The target is a DUF6314 domain-containing protein from the Roseobacteraceae. Its sequence: MTNRPLSPADILTLPEGLSDFEGGWRLSRKIHDRHVGQFGHAEGRLEFSPDGDGLRYDESVTMHLPGQPPLSGTRAYLWRAMDGVIDVRFDTGAPFHQIMLGEPEPEATHHCAPDLYRVSYDFADWPVWTVTWEVSGPRKDYRMETLFVREKLRGG

The starting design is a minibinder of 71 residues: MIQVEFPDGKKLRLPKLKGTKVVVRSPDIPAAELRAVFDERGKPLSVVARDSDGEPVEVKVRDIDRADINQ

Backbone model:
């Protein structure tokens, strides 16, 4: 009795490299500001596109915060493959944090004194993935959870 | 959060997300749009409101993340 061949889908339970992120993603975000006990949410889109030897992360969202009109927000990062990690930088090139590949729930810390930014990624249901930021400091205490799902668009 | 106050007393709160550009367009503010740009530390680099003619609308900006925790 011969074993059936494994397909690529049978063995891809985690992202293996930077190229696995390329393309468009829908996002939904929950924001819990524990400092003032308020909740917000956001929805929008993420695009990873080629940028040099890596990817450019471009996010566009509409944010809904209590008692005010919706806010439109955009931001960008640079994602680069390095030895066993993804190096995430601000679009200025300044370092931000690193993501350990091969971990289902990698974590990182970003110090921005006096505040501490902790991030955890959850790839266990890849290609559905989440990013959770926990931010704490003398004047900050909030959690931001973002769920990403691939857009069902023809790849580039 | 920063708080942006318009001349008529209307207030908006904007999250200080690192590297984020924020735009607000709403009939509920006394301006055609408000734009804020935050650097990689979350510091506001600019907060500018303009009317429908493109002229600046003066706003007051405060950092409201502060808590007064007395022990």
């Amino acid at each position: 009795m011969t074993n059936r061949p494994l397909s690529p889908a049978d063995i891809l339970t985690l992202p293996e490299g930077l190229s696995d992120f390329e393309g468009g993603w829908r996002l939904s975000r929950k924001i819990h500001d524990r400092h003032v006990g308020q909740f917000g949410h956001a929805e929008g889109r993420l695009e990873f596109s080629p940028d040099g030897d890596g990817l450019r992360y471009d996010e566009s969202v509409t944010m809904h915060l209590p008692g005010q009109p919706p806010l439109s927000g955009t931001r960008a990062y640079l994602w680069r493959a390095m030895d066993g990690v993804i190096d995430v930088r601000f679009d200025t090139g300044a370092p931000f944090h690193q993501i350990m590949l091969g971990e289902p729930e990698p974590e990182a810390t970003h110090h921005c004194a006096p505040d501490l930014y902790r991030v955890s990624y959850d790839f266990a249901d890849w290609p559905v993935w989440t990013v959770t930021w926990e931010v704490s400091g003398p004047r900050k205490d909030y959690r931001m959870e973002t769920l990403f799902v691939r857009e069902k668009l023809r790849g580039g | 959060m920063i708080q942006v106050e318009f001349p008529d007393g209307k207030k908006l709160r904007l999250p200080k997300l690192k590297g984020t550009k924020v735009v607000v367009r709403s009939p509920d503010i006394p301006a055609a749009e408000l734009r804020a740009v935050f650097d990689e530390r979350g510091k506001p680099l600019s907060v500018v409101a303009r009317d429908s003619d493109g002229e600046p609308v003066e706003v007051k900006v405060r950092d409201i993340d502060r808590a007064d925790i007395n022990q």

The site centres on a target strand running through Leu71, Ser72, Gly73 and Thr74, which pairs with the binder's third strand. It also takes in the target's Met63, the loop around His35, and a region that includes Phe90, Tyr117 and Lys140. All structures and effects on binding here are computed, and none has been tested by experiment. Each trial edits the binder and is compared with the template, meaning the best design so far.

How does the Lys18 to Ala variant compare with the template in affinity?

Prediction: It matches the template closely. From a binder loop, Lys18 lies against the target's Phe90, Phe96, His110, Cys112 and Tyr117, whereas alanine reaches only Phe90. The long side chain seems to bring little net benefit, perhaps because placing a charge among aromatic rings offsets its packing. The template keeps lysine.

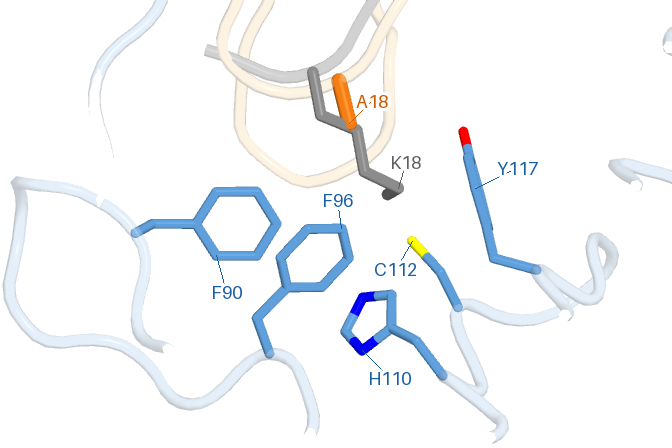
Lys18 to Ala, with the old side chain gray, the new one orange, and target Phe90, Phe96, His110, Cys112 and Tyr117 blue. These views use one predicted model apiece and draw its polar contacts as dashes; the text follows the consensus of the predictions, so the two can differ.

Is complex formation favoured or disfavoured by Val22 to Phe?

Prediction: Strongly favoured. On the binder's third strand, valine only grazes target Leu71, Ser72 and Gly73. The larger ring rests on target Met63, Leu71 and Gly73. Glycine has no side chain, so the ring probably fills a hollow that valine leaves open and buries more nonpolar surface. This variant becomes the template.

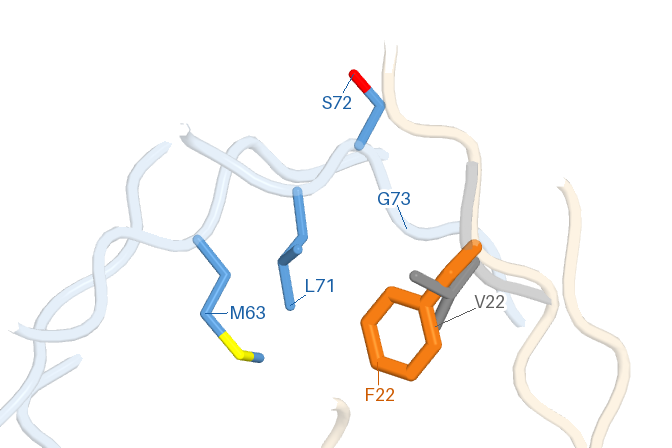
Val22 to Phe beside target Met63, Leu71, Ser72 and Gly73.

If Asp65 were changed to Ser, would binding suffer?

Prediction: No, it would improve. This loop aspartate sits at the fringe of target Arg139 and Lys140, while serine settles against target His35. Elsewhere, binder Met1 gains contact with target Asp33 and Val36, and binder Arg13 hydrogen bonds to target Gln38. The benefit may come from a small shift in the binder's seating more than from serine itself. Ser65 is carried forward.

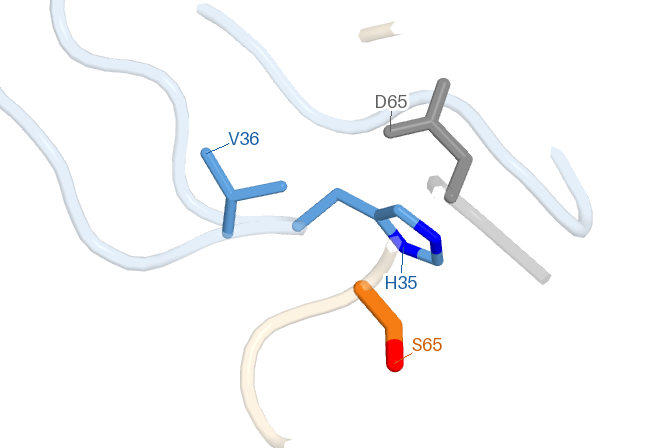
Asp65 to Ser near target His35 and Val36, with the old binder laid onto the new pose.

Does the Glu40 to Asp variant lose or gain affinity?

Prediction: Neither. In this binder loop, both acids touch target Phe90 and hydrogen bond to target Thr92. The shorter one gives up packing against that threonine and lies near the like charge of target Asp91, at no evident cost. Glu40 stays.

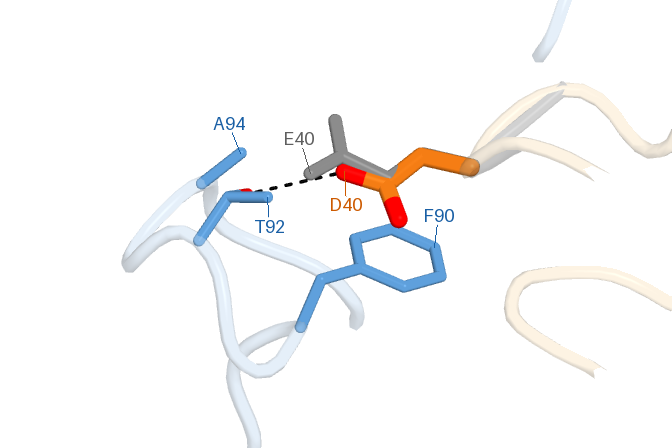
Glu40 to Asp with target Phe90, Thr92 and Ala94.

How does Val23 to Ala measure up against the template?

Prediction: The two are closely matched. Binder position 23 pairs with target Ser72 through a hydrogen bond between backbones. Alanine makes it just as valine does, which suggests that the branched side chain adds little at the interface. Val23 is retained.

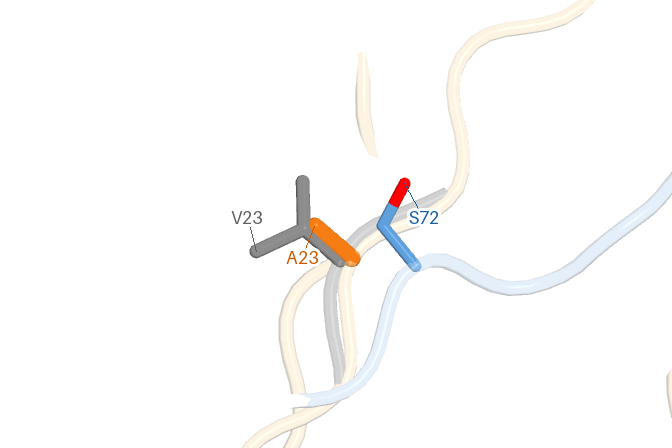
Val23 to Ala opposite target Ser72.

Does Val23 to Thr favour or disfavour the complex?

Prediction: Neither; formation is essentially unaffected. Threonine has valine's shape with a hydroxyl in place of one methyl, and the backbone bond to target Ser72 persists. Added polarity appears as acceptable here as reduced size. The template is unchanged.

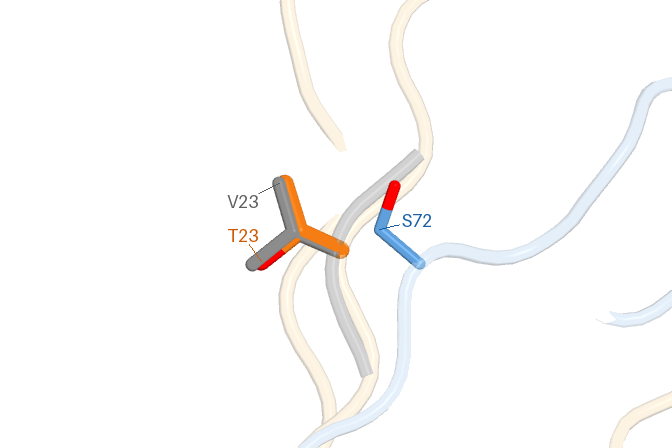
Val23 to Thr opposite target Ser72.

If Leu12 to Ser and Gly19 to Phe were made together, would binding suffer?

Prediction: Yes, severely. In the template, Leu12 on the second strand leans on target Gln68 and Pro69, and Gly19 on the third skims target Thr74, Arg75 and Ala76. The variant cannot be placed reliably on the target, so its contacts are unknown. Lost hydrophobic packing, crowding by the new ring, or both could be responsible. Neither edit is kept.

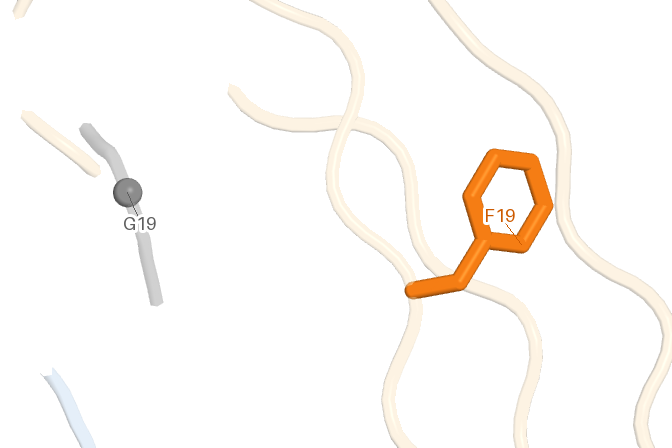
Gly19 to Phe, with the variant laid onto the template's pose and no target residue near enough to draw.

Is affinity lost or gained with Ile64 to Asn?

Prediction: Affinity drops. Ile64, in a binder loop, makes a hydrophobic contact with target Val36, while the polar asparagine finds no lasting partner. Binder Met1 also comes away from target Asp33 and Val36, so a small nonpolar cluster seems to loosen. Ile64 stays.

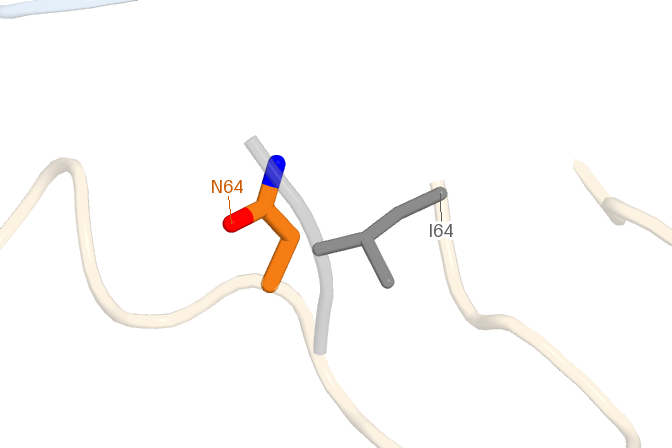
Ile64 to Asn, with the old binder laid onto the new pose and no target residue near enough to draw.

How does the affinity of the Leu17 to Lys variant compare with the template's?

Prediction: It falls far short. The loop leucine rests against target Tyr142. Lysine instead touches target Met63 and brings its positive charge close to target Arg75, while binder Arg41 loses a backbone hydrogen bond to target Lys140. Trading a nonpolar fit for charge repulsion is the likely cause. Leu17 is retained.

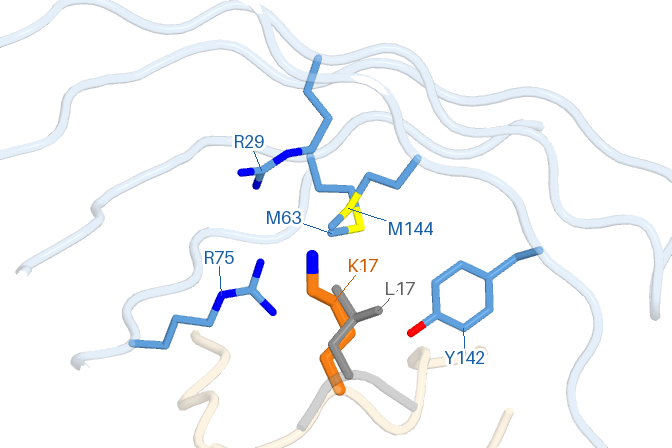
Leu17 to Lys among target Arg29, Met63, Arg75, Tyr142 and Met144.

Is complex formation favoured or disfavoured by Phe22 to Leu with Val24 to Lys?

Prediction: Strongly disfavoured. In the template, both third-strand residues press on target Leu71, and the ring also covers target Met63 and Gly73. Modelling yields no trustworthy arrangement for the variant. Shrinking one side chain and charging the other plausibly spoils this hydrophobic patch, though their effects cannot be separated. Both edits are dropped.

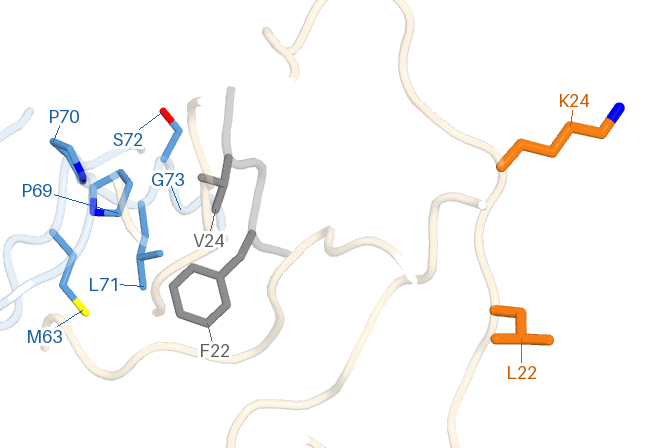
Phe22 to Leu and Val24 to Lys, laid onto the template's pose near target Met63, Pro69, Leu71 and Gly73.

Would binding suffer with Arg13 to Gln and Pro15 to Leu?

Prediction: Yes, greatly. Arg13, on the binder's second strand, hydrogen bonds with target Gln38, Gln68 and the backbone of Pro66. Pro15, in the following binder loop, touches target Met63. The variant's position on the target is too uncertain to read. Glutamine may lack arginine's reach, or the loop may need proline's rigidity. The template stands.

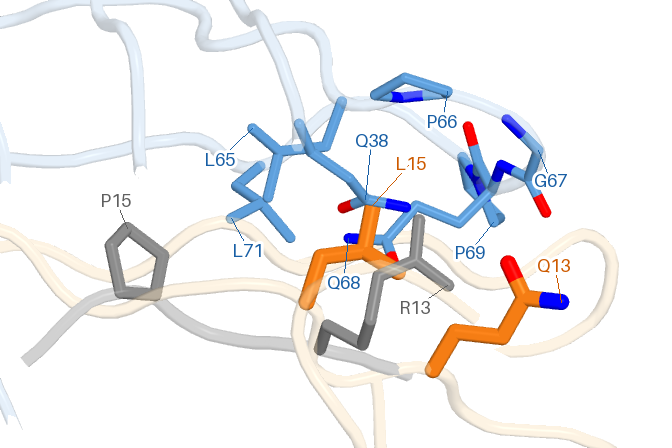
Arg13 to Gln and Pro15 to Leu, laid onto the template's pose near target Gln38, Leu65, Pro66 and Gln68.

Does combining Lys18 to Ala with Lys43 to Glu lose or gain affinity?

Prediction: It gains affinity. Lys43, on the binder's fifth strand, has no stable target contact, whereas glutamate forms a salt bridge with target Lys140, despite lying near target Asp115. Ala18 keeps contact with target Phe90 and Tyr117. Binder Lys16 and Arg41 add backbone hydrogen bonds to target Tyr142 and Tyr117 respectively, and binder Leu17 reaches target Met144.

Lys18 to Ala alone is neutral in the starting design, which points toward the salt bridge, but Glu43 is not tried alone and the two may cooperate. Both edits enter the template.

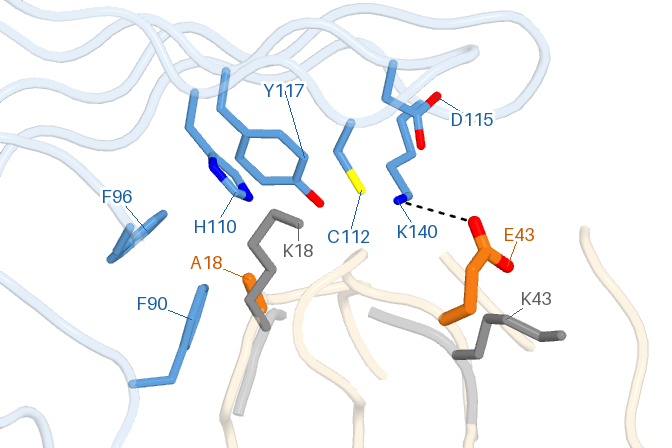
Lys18 to Ala and Lys43 to Glu, with target residues including Phe90, Asp115, Tyr117 and Lys140.

How does Gly19 to Ile compare with this template?

Prediction: It falls short. Glycine hardly meets the target, while isoleucine presses on target Arg75, Tyr77 and Phe90. However, binder Ala18 loses target Phe90, and binder Arg13 loses a hydrogen bond to target Gln68. Bulk at this strand position probably displaces neighbours, which would also fit the poor result of the pair containing Phe19. Gly19 stays.

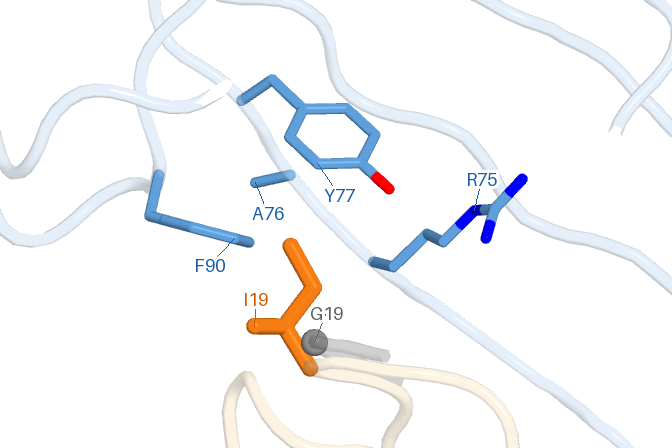
Gly19 to Ile beside target Arg75, Ala76, Tyr77 and Phe90.

Is the complex favoured or disfavoured by returning Ser65 to Asp?

Prediction: Neither. Both residues now lie against target His35, though binder Arg13 gives up a hydrogen bond to target Gln68. Serine's earlier advantage seems to depend on the rest of the binder, since aspartate makes the same contact in this setting. The template keeps Ser65.

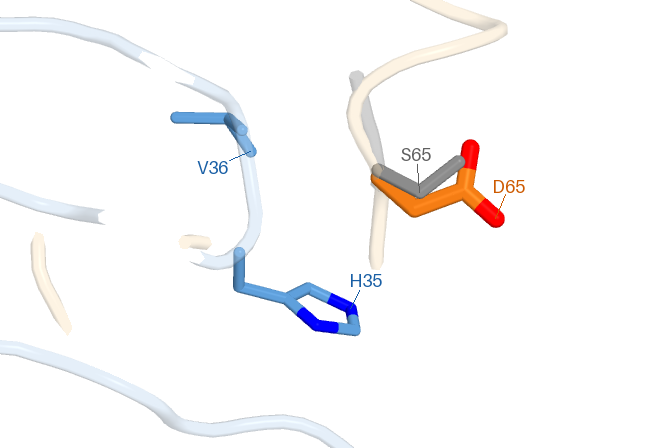
Ser65 to Asp near target His35 and Val36.

If Lys21 were changed to Glu, would binding suffer?

Prediction: No, it would hold steady. This third-strand residue holds target Thr74 backbone to backbone, and the bond survives the charge reversal. As at binder position 23, the main chain appears to do the work. Lys21 remains.

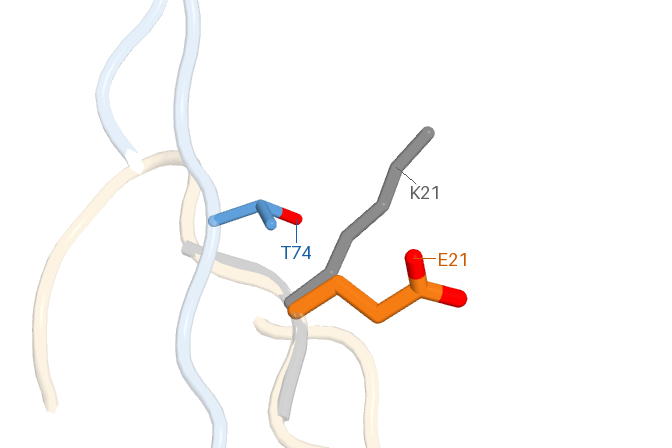
Lys21 to Glu opposite target Thr74.

Does the Phe22 to Tyr variant lose or gain affinity?

Prediction: Neither gain nor loss. In the current template, phenylalanine covers target Leu71 and Gly73, while tyrosine covers target Met63 and Leu71. Either aromatic ring seems to fill the space, with no clear benefit from the hydroxyl. Phe22 stays.

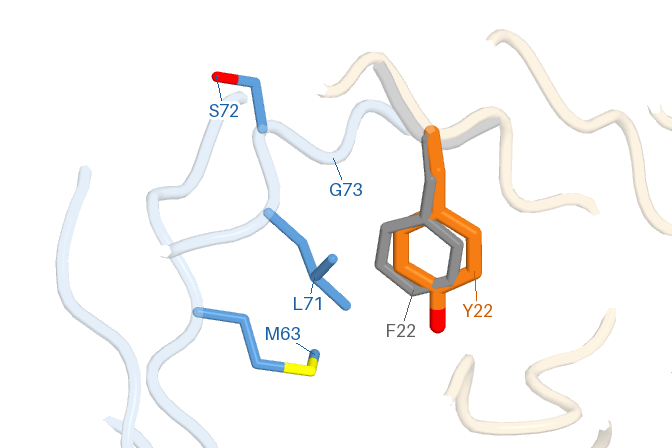
Phe22 to Tyr with target Met63, Leu71, Ser72 and Gly73.

Where does Thr20 to Leu stand relative to the template?

Prediction: Below it. Threonine, on the third strand, only brushes target Thr74 and Arg75. Leucine makes firmer contact with that arginine, but binder Phe22 parts from target Gly73, and binder Arg13 loses packing and a hydrogen bond with target Gln68. The local gain may disturb the fit elsewhere, and leucine is also less inclined than threonine to form a strand. Thr20 is retained.

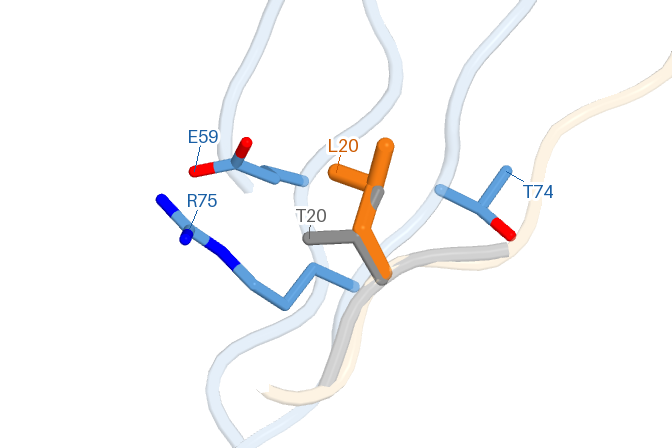
Thr20 to Leu near target Glu59, Thr74 and Arg75.

Is complex formation favoured or disfavoured by Ala18 to Ile?

Prediction: Neither; it is about the same. Isoleucine keeps alanine's contacts with target Phe90 and Tyr117, and adds packing on target Phe96 and a backbone hydrogen bond to target Tyr77. The contacts do not explain the lack of gain, though it echoes the earlier tie between lysine and alanine. Ala18 stays.

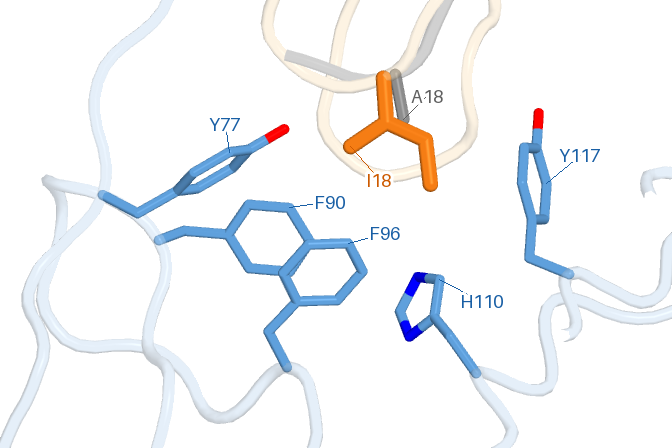
Ala18 to Ile among target Tyr77, Phe90, Phe96, His110 and Tyr117.

If Phe22 to Thr and Arg41 to Val were made, would binding suffer?

Prediction: Yes, badly. Thr22 still touches target Leu71 but misses Gly73. In its loop, Val41 preserves arginine's contact with target Cys112 and its backbone bonds to target Tyr117 and Lys140. Farther off, binder Lys16 loses target Lys140 and Tyr142 and nears the like charge of Arg139, while binder Leu17 leaves target Met144. Losing the ring is a plausible cause, given the other results at position 22, but Val41 may contribute. Neither edit is kept.

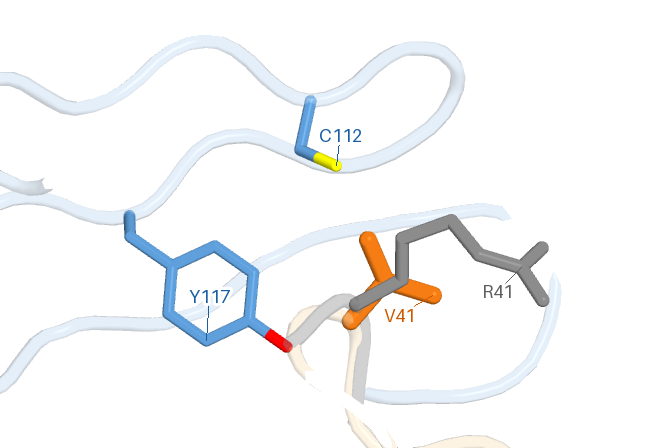
Arg41 to Val beside target Cys112 and Tyr117.

The best design overall carries Val22 to Phe, Asp65 to Ser, Lys18 to Ala and Lys43 to Glu. It is predicted to bind far better than the start, with a confidently modelled interface. Its sequence: MIQVEFPDGKKLRLPKLAGTKFVVRSPDIPAAELRAVFDERGEPLSVVARDSDGEPVEVKVRDISRADINQ

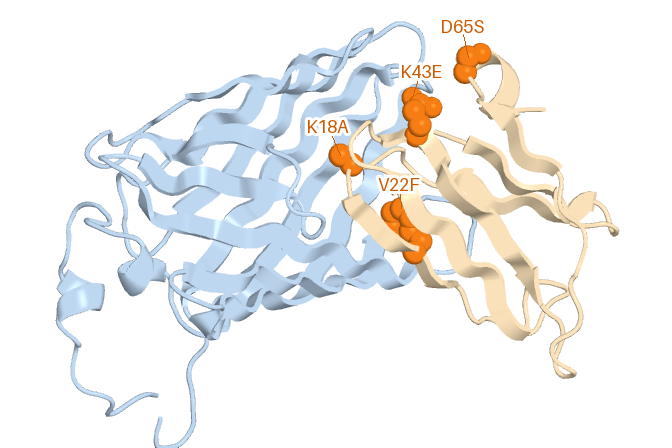
The whole final complex, with the target pale blue, the binder pale orange, and side chains that differ from the start as orange spheres.

What does this target want from a binder?

The predictions favour a strand that pairs with target Ser72 and Thr74 and sets an aromatic ring, Phe or Tyr, at binder position 22 against target Leu71. They also favour hydrophobic side chains at binder position 17, facing target Tyr142 and Met144, and position 64, facing target Val36. Glutamate at binder position 43, within reach of target Lys140, is favoured together with Ala18. The binder's Leu12, Arg13, Pro15, Val24 and Arg41 are prudent to keep, although the evidence comes only from paired edits.

Binder positions 18, 21, 23 and 40 tolerate the substitutions tried, and serine's advantage at 65 depends on context. The predictions discourage a positive charge at binder position 17, a polar residue at 64, a small side chain at 22, and extra bulk at 19 or 20, where new contacts come at the expense of existing ones.